Minibinder design against a bacterial DUF4842 domain-containing protein

The target is a DUF4842 domain-containing protein from Bacteria, and the sequence used may be one domain of it. Its sequence is: MRSFAQIDENNIVVNVAIFEDGLTPVDLGWSGWYETADNIRKNVAGPGSTFVPTADGYPLGLFHEPSPHNGWVLDANYDWQPPADKPYPEGFGEEGGTAWKWDDVMEDWFELTPIPEPE
The binder is a 68-residue minibinder, which starts as: SEIKTVFLYTSNPYAISEEEIEKLKKELKKRGIYLVIIGVNNQESDKEEFEKLFEELASSSGILFFLN

Predicted structure:
């Protein structure tokens, strides 16, 4: 099975199709479809993903999702990052570490208060 | 011959133009391909338009599902 994403005139993915091996969109007369999978064009595409036709390290182009959070930016590798003045807190994502969440209204990190275990 | 399937995931019932639909019907029939149309993130108001899209393609064999 091979997956392909169709882009519109603004390079936004509008459709995804899955083809059995031995078929491609060209076989159906379809144009504007680009293969997407793990290790093909960086990220798996879905509706609303953006296609970047050419990028350093990605001669076939790449897909990236819409920003997951207000205030976030794409880095040079087309990965979403917090803005440079509000980097990931130290220990973010570590087991047993302080829990942090991004506040889309404040456009900043806030520390999650541990919820007491019920007794 | 072996039957081949294509799965189309779409949130937009108008994503395939009428010209593209006619070309698609010819290729599906010519090659004996089943087209499965899967509506995703669809509003109830869009279901009628998805059913129209499926009806346009029905002669090529296909199945319509909604995932919302």
């Amino acid at each position: 099975m091979r997956s392909f994403a169709q882009i519109d005139e603004n390079n936004i993915v509008v459709n995804v199709a899955i083809f059995e091996d031995g078929l491609t969109p060209v076989d159906l007369g379809w144009s504007g479809w680009y293969e997407t999978a793990d290790n093909i064009r960086k990220n798996v595409a879905g509706p609303g993903s953006t296609f970047v036709p050419t990028a350093d390290g990605y001669p076939l182009g790449l897909f990236h999702e819409p920003s997951p959070h207000n205030g976030w930016v794409l880095d040079a590798n087309y990965d979403w990052q917090p803005p440079a003045d509000k980097p990931y807190p130290e220990g973010f994502g570590e087991e047993g570490g302080t829990a942090w969440k991004w506040d889309d209204v404040m456009e900043d990190w806030f520390e999650l208060t541990p919820i007491p275990e019920p007794e | 011959s072996e039957i081949k399937t294509v799965f189309l995931y779409t949130s937009n019932p108008y994503a395939i133009s009428e010209e593209e639909i006619e070309k698609l019907k010819k290729e599906l029939k010519k090659r004996g391909i089943y087209l499965v149309i899967i509506g995703v993130n669809n509003q109830e108001s869009d279901k009628e338009e998805f059913e129209k899209l499926f009806e346009e393609l029905a002669s090529s064999s296909g199945i319509l599902f909604f995932l919302n």

How does the starting design sit? Its first strand lies along the target strand that runs from Asn15 to Phe19, and backbone hydrogen bonds tie binder Thr5, Phe7 and Tyr9 to target Glu20, Ile18 and Val16. Side chains of that strand cover Val16, Ile18, Phe19 and Leu23, while Thr10 hydrogen-bonds to Asn15. Beside it, the first helix rests Leu24 on target Trp30 and pairs Arg31 with Asp27. Every structure and every effect on binding described here is a reasonable guess from a prediction model, not a laboratory measurement.

1. What does V40L do, adding a little bulk on the binder's second strand, where Val40 has no steady contact with the target? It underperforms the starting design in silico, so Val40 stays. The model cannot place Leu40 reliably against the target. With no contact lost, the interface offers no clear reason for the drop.

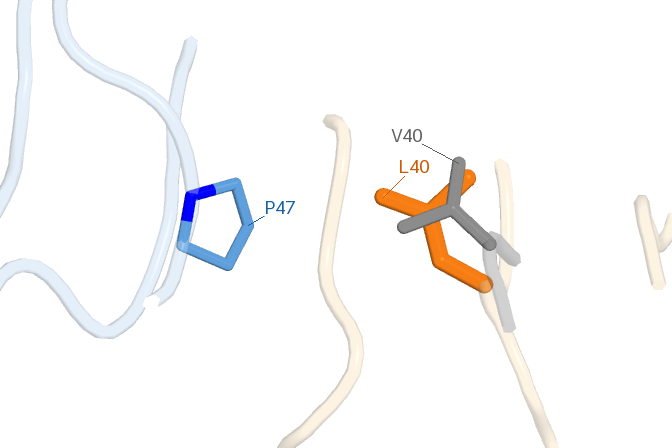
V40L in close-up, with the old side chain gray, the new one orange and target Pro47 blue. Each close-up shows one of several predicted models, with close polar atoms joined by dashes; only those that persist from model to model count as bonds in the text.

2. What if the first helix swaps a charge for a greasy side chain, through E27I? This mutation scores far above the incumbent and is carried forward. Glu27 had only glancing contact with target Asp27 and Leu28, whereas Ile27 rests firmly on Leu28. Probably a hydrophobic side chain simply suits this spot better than an acid close to another acid. Nearby, Lys4 gains a hydrogen bond to the backbone of Asp21 and Val6 reaches Leu28, although Tyr9 loses Val16 and Arg31 keeps only its salt bridge and packing with Asp27.

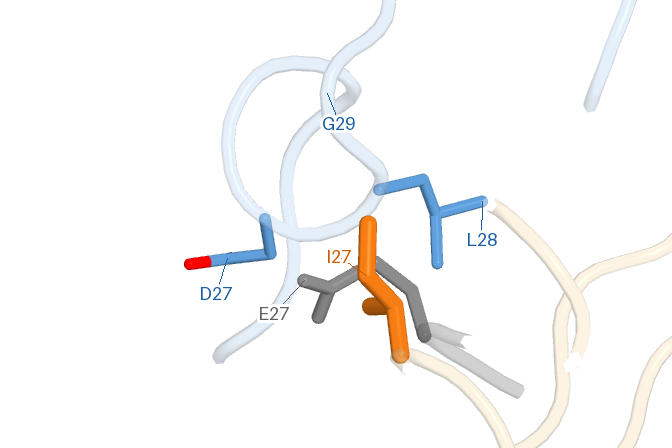
E27I in close-up, with target Asp27, Leu28 and Gly29.

3. Can a flexible, non-aromatic side chain replace Tyr9 on the first strand, as in Y9M? The mutation is predicted to be deleterious, and Tyr9 remains. Met9 keeps the backbone pairing with target Val16, but the packing of Tyr9 on Ile18 disappears. The likely reason is the lost aromatic surface, since the strand pairing itself is intact.

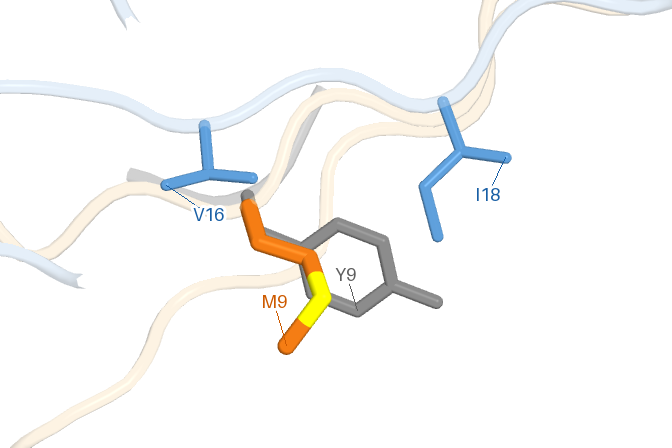
Y9M in close-up, with target Val16 and Ile18.

4. Would a larger aromatic ring serve the helix better at Leu24, which packs on target Leu28 and Trp30? L24F is computed to be strongly unfavorable, and the incumbent keeps its leucine. The model finds no dependable position for Phe24, so neither of the old contacts can be counted on. One plausible reading is that the bulkier ring does not fit the space leucine fills.

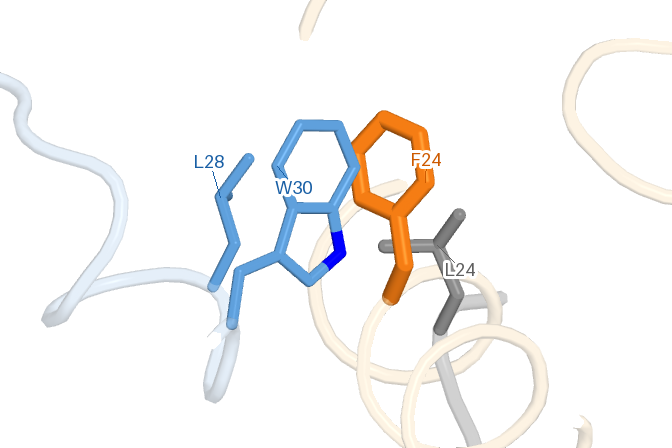
L24F in close-up, with target Leu28 and Trp30.

5. How much does the charge of Lys4 matter, near the start of the first strand? K4I tests this by putting a purely hydrophobic side chain there, and it scores far below the incumbent, so the lysine stays. Lys4 packs on target Glu20 and Leu23 and hydrogen-bonds to the backbone of Asp21. Ile4 has no trustworthy placement, and it can offer neither a positive charge nor a hydrogen bond beside these two acids, which may explain the result.

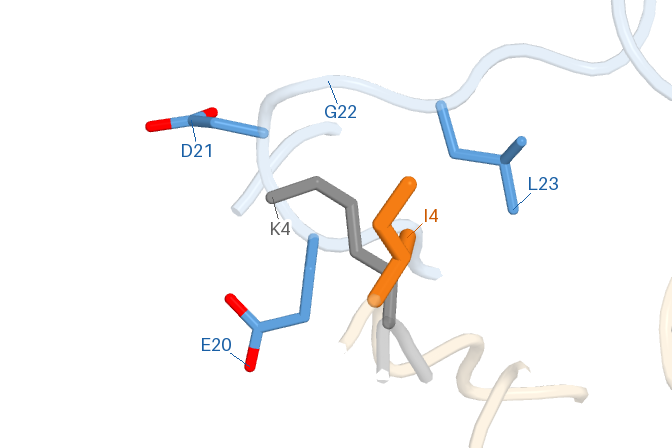
K4I in close-up, with target Glu20, Asp21, Gly22 and Leu23.

6. What follows when four positions change at once, as I3L/F7M/R31E/L35P? The set is predicted to be highly deleterious, and none of it is kept. Met7 holds the strand pairing and packing on target Ile18, and Leu3 still only grazes Glu20. Glu31, however, loses the salt bridge with Asp27, as expected when an acid faces an acid, and Pro35 loses a faint touch on Trp30. The binder also shifts, costing Lys4 and Val6 contacts while Leu8 and Ser11 gain some. The blame cannot be divided among the four.

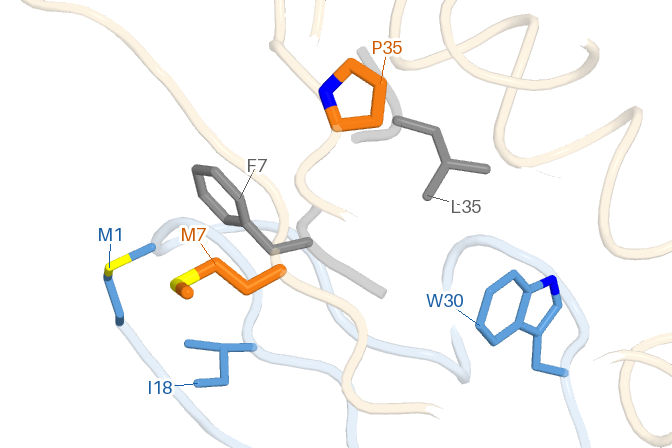
F7M and L35P in close-up, with target Met1, Ile18 and Trp30.

7. Can the first strand take several substitutions together with a change on the helix, in T5D/F7M/L8I/R31F? The combination falls far short of the incumbent in silico and is dropped. Before it, Thr5 bonds to and packs on target Glu20, Phe7 pairs with Ile18, Leu8 touches Trp33 and Arg31 bridges to Asp27. Afterwards, none of the four new residues has a reliable pose. Asp5 would bring a negative charge toward Glu20, and Phe31 gives up a positive one, but the step does not separate their effects.

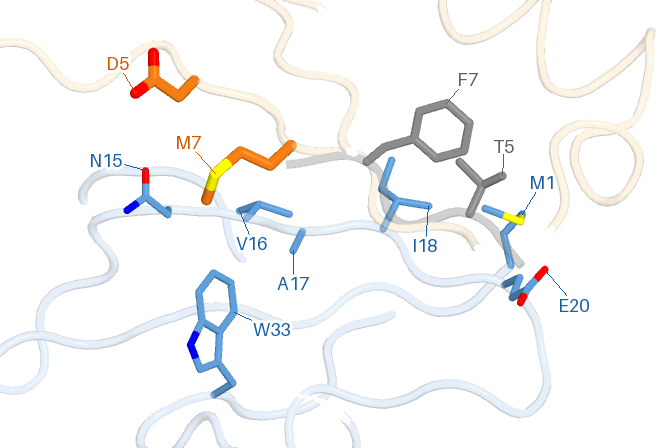
F7M and T5D in close-up, with target Met1, Asn15, Val16, Ala17, Ile18, Glu20 and Trp33.

8. Does a longer polar side chain still reach target Asn15 from the end of the first strand, where Thr10 hydrogen-bonds to it? T10N underperforms, so Thr10 stays. Asn10 makes no lasting contact, though the backbone of nearby Asn12 picks up a hydrogen bond to Asn15. The lost side-chain bond is the probable cost, and the new one does not appear to make up for it.

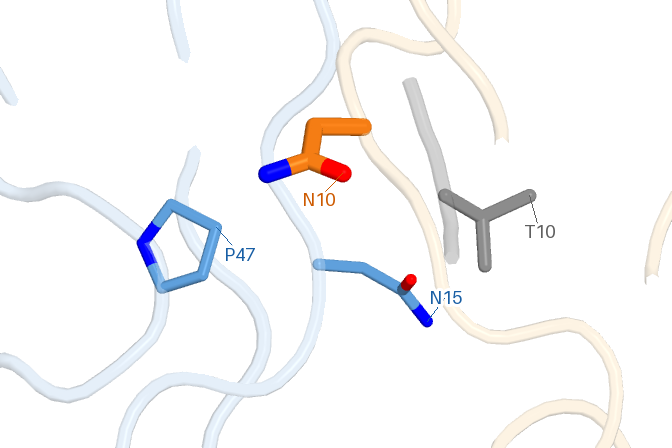
T10N in close-up, with target Asn15 and Pro47.

9. What becomes of the strand when four of its residues change together, in T5N/V6W/F7E/Y9L? This step is computed to be very unfavorable, and the incumbent is unchanged. Those positions had covered target Val16, Ile18, Phe19, Glu20 and Leu28, yet no new side chain settles into a believable position. Glu7 would put a charge where Phe7 packed on greasy Ile18, a likely contributor, but one that cannot be singled out here.

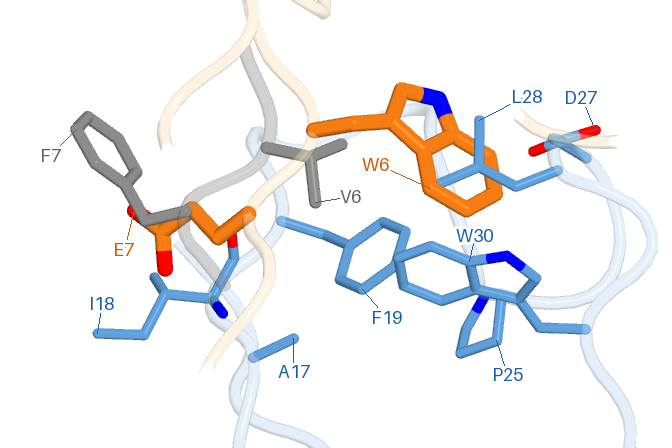
V6W and F7E in close-up, the variant laid onto the earlier design's pose, with target Ala17, Ile18, Phe19, Pro25, Asp27, Leu28 and Trp30.

10. Is there a use for an aromatic ring at Leu8, whose only partner is target Trp33? L8F outperforms the incumbent and takes its place. Phe8 keeps Trp33 and adds packing on Asn15 and Trp30. A larger, aromatic surface seems well matched to a patch with two tryptophans.

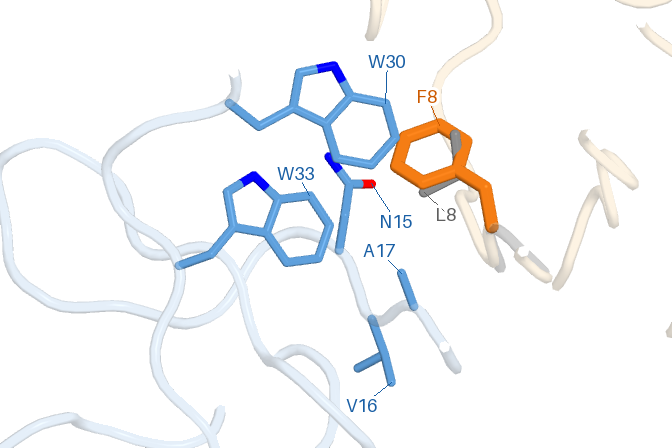
L8F in close-up, with target Asn15, Val16, Ala17, Trp30 and Trp33.

11. Does it matter which positive side chain faces target Asp27 from the helix? R31K is predicted to be neutral, and the incumbent retains Arg31. Lys31 keeps the salt bridge and trades the packing of arginine for a hydrogen bond to the backbone of Asp27. Positive charge, which both residues share, is probably what counts.

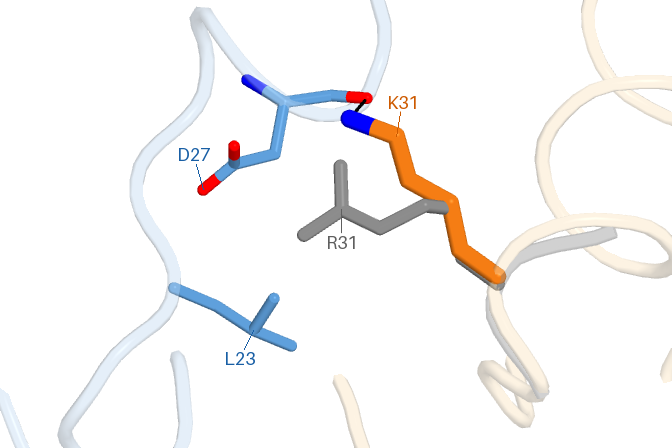
R31K in close-up, with target Leu23 and Asp27.

12. If Lys4 gives way to leucine instead of isoleucine, does the strand's edge fare differently? K4L again lands far below the incumbent and is rejected. This time the new residue is well placed, packing on target Glu20, Gly22 and Leu23, but the hydrogen bond to the backbone of Asp21 is gone. Ser11 gains bonds farther along, while Phe7 loses its packing on Ile18. Taken with K4I, this suggests that the polar, charged end of lysine matters more than greasy contact.

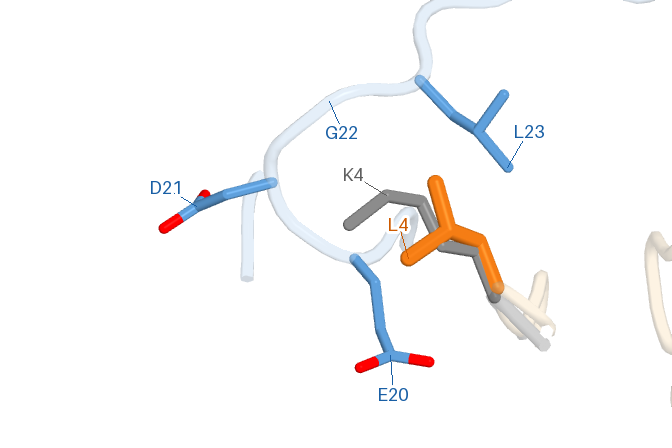
K4L in close-up, with target Glu20, Asp21, Gly22 and Leu23.

13. What do T5I/Y9Q/I37T/L64K do, mixing two interface positions with two that have no steady target contact? Together they are predicted to be severely deleterious, and all are discarded. Thr5 and Tyr9 had paired with target Glu20 and Val16, and Tyr9 also packed on Val16 and Ile18; their replacements have no secure pose. Gln9 lacks the aromatic ring, but changes away from the interface may also have hurt.

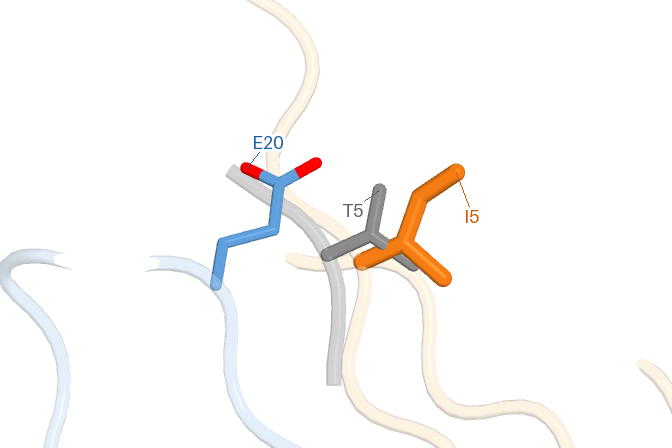
T5I in close-up, with target Glu20.

14. Can Phe8 go back to leucine if other positions change too, as T5V/F8L/K25A/S61G? The set scores far below the incumbent, so Phe8 stays. Leu8 still packs on target Trp30 and Trp33 but drops Asn15, in keeping with its smaller size. Val5 holds both backbone bonds to Glu20, and positions 25 and 61 touch nothing steadily before or after. Lys4 and Ile33 each lose a contact, and the damage cannot be assigned to one mutation.

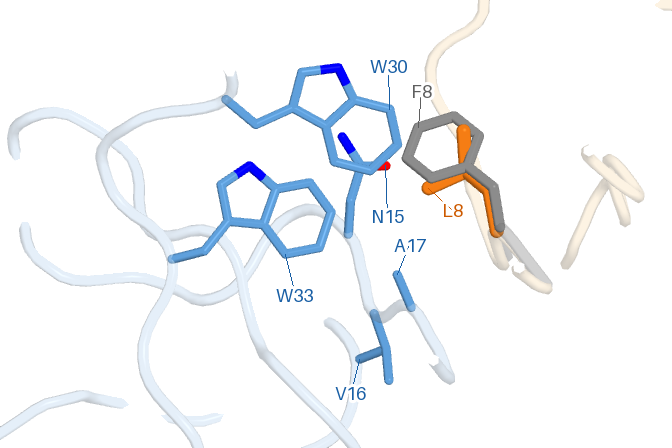
F8L in close-up, with target Asn15, Val16, Ala17, Trp30 and Trp33.

15. How does position 5 respond on its own, when T5A trims the side chain to a methyl group? The mutation underperforms, and Thr5 is retained. Ala5 preserves both backbone hydrogen bonds to target Glu20 and even packs on it, so the contacts do not account for the loss. The missing hydroxyl may matter, but that is only a guess.

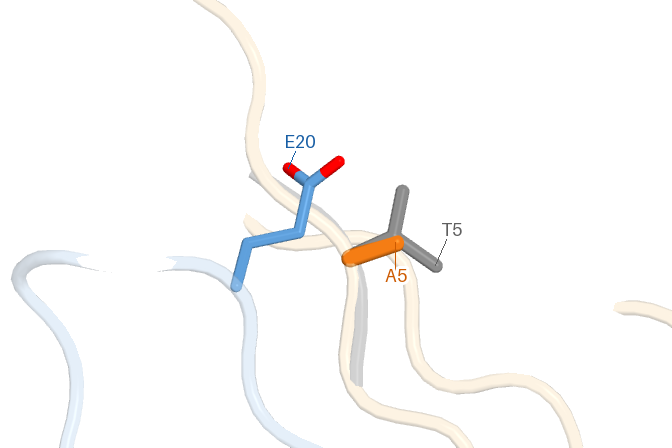
T5A in close-up, with target Glu20.

16. What happens when F7L/R31K/N42A/Q43S arrive together, spanning strand, helix and a loop away from the target? The group is computed to be favorable, and all four become part of the incumbent. Leu7 keeps the pairing and packing with target Ile18, and Lys31 keeps the salt bridge with Asp27. Ala42 and Ser43 have no steady target contact, like the residues they replace. As the only other listed change is a lost contact between Ile33 and Leu28, the gain goes unexplained; R31K alone was neutral, but credit among the others stays open.

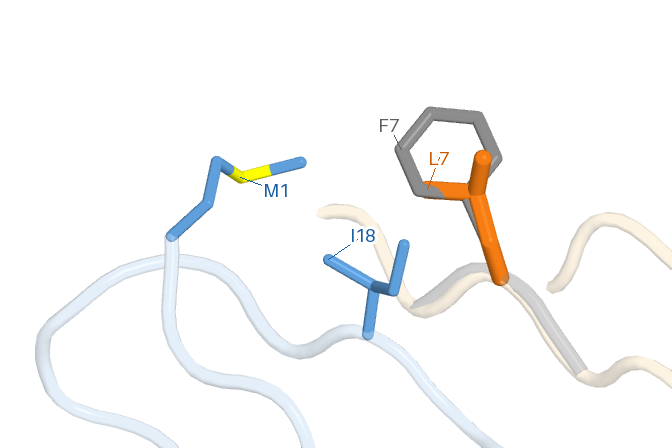
F7L in close-up, with target Met1 and Ile18.

17. Can the strand carry new charges, as in K4L/V6R/L7E/I27N? This step is predicted to be profoundly deleterious, and nothing from it is kept. The binder moves, so that Glu7 pairs with target Glu20 instead of Ile18, bringing two negative charges close together. Arg6 leaves Phe19 and Leu28 for Glu20 and Leu23, Leu4 loses steady contact, and Asn27 still touches Leu28. Repulsion at Glu7 is a fair suspect, though not the only one.

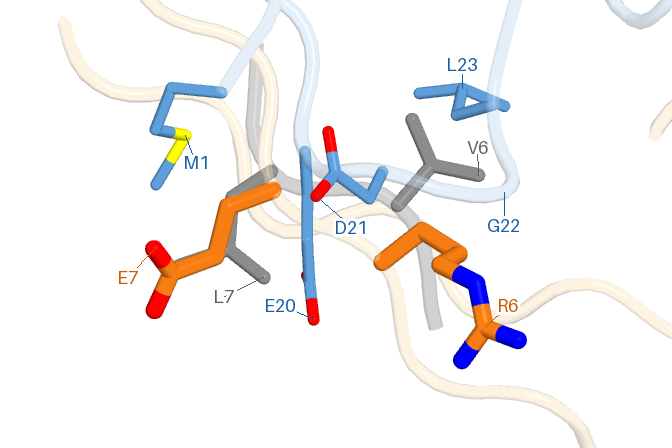
L7E and V6R in close-up, the old binder laid onto the new pose, with target Met1, Glu20, Asp21, Gly22 and Leu23.

18. Would leucine do the work of Tyr9? Y9L scores far below the incumbent, so tyrosine holds its place. Leu9 keeps the backbone pairing with target Val16 and the packing on Ile18, but no longer packs on Val16. Like Y9M, it points to the broad aromatic side chain as the feature that is missed.

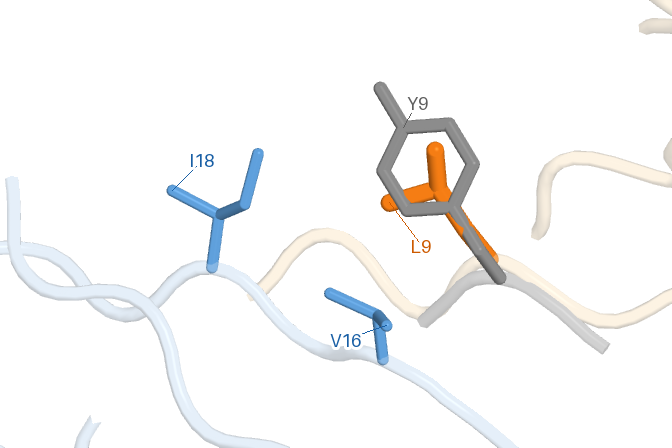
Y9L in close-up, with target Val16 and Ile18.

The best design overall is therefore the one reached at step 16, which combines E27I, L8F and F7L/R31K/N42A/Q43S and is predicted to be far better than the start. Its sequence is: SEIKTVLFYTSNPYAISEEEIEKLKKILKKKGIYLVIIGVNASESDKEEFEKLFEELASSSGILFFLN

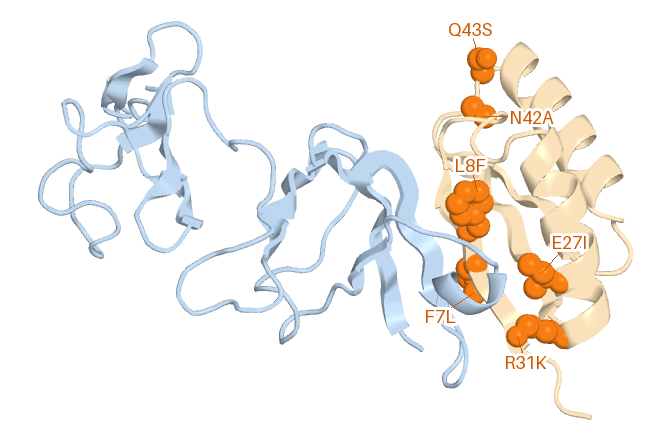
The whole final complex, with the target pale blue, the binder pale orange and the side chains that differ from the start shown as orange spheres.

What does this target want from a binder? The predictions favor a first strand that pairs with target residues Val16 to Glu20 and carries a distinct side chain at each position. Position 4 calls for lysine, since isoleucine and leucine each fail alone beside Glu20 and Asp21. Position 5 favors threonine; alanine is worse alone, and other choices fail only in mixed sets. Position 7 accepts phenylalanine or leucine over Ile18, while glutamate appears only in sets that do badly. Position 8 favors phenylalanine against Trp30 and Trp33, position 9 tyrosine over Val16 and Ile18, and position 10 threonine for Asn15.

On the helix, leucine suits position 24 and isoleucine position 27, both against Leu28, and position 31 wants a positive charge facing Asp27. The things to avoid are acids near Glu20 and Asp27, though the evidence there comes partly from combined mutations, and the loss of aromatic surface at positions 8 and 9. Keeping the backbone pairing is not enough, because several variants preserve it and still score lower.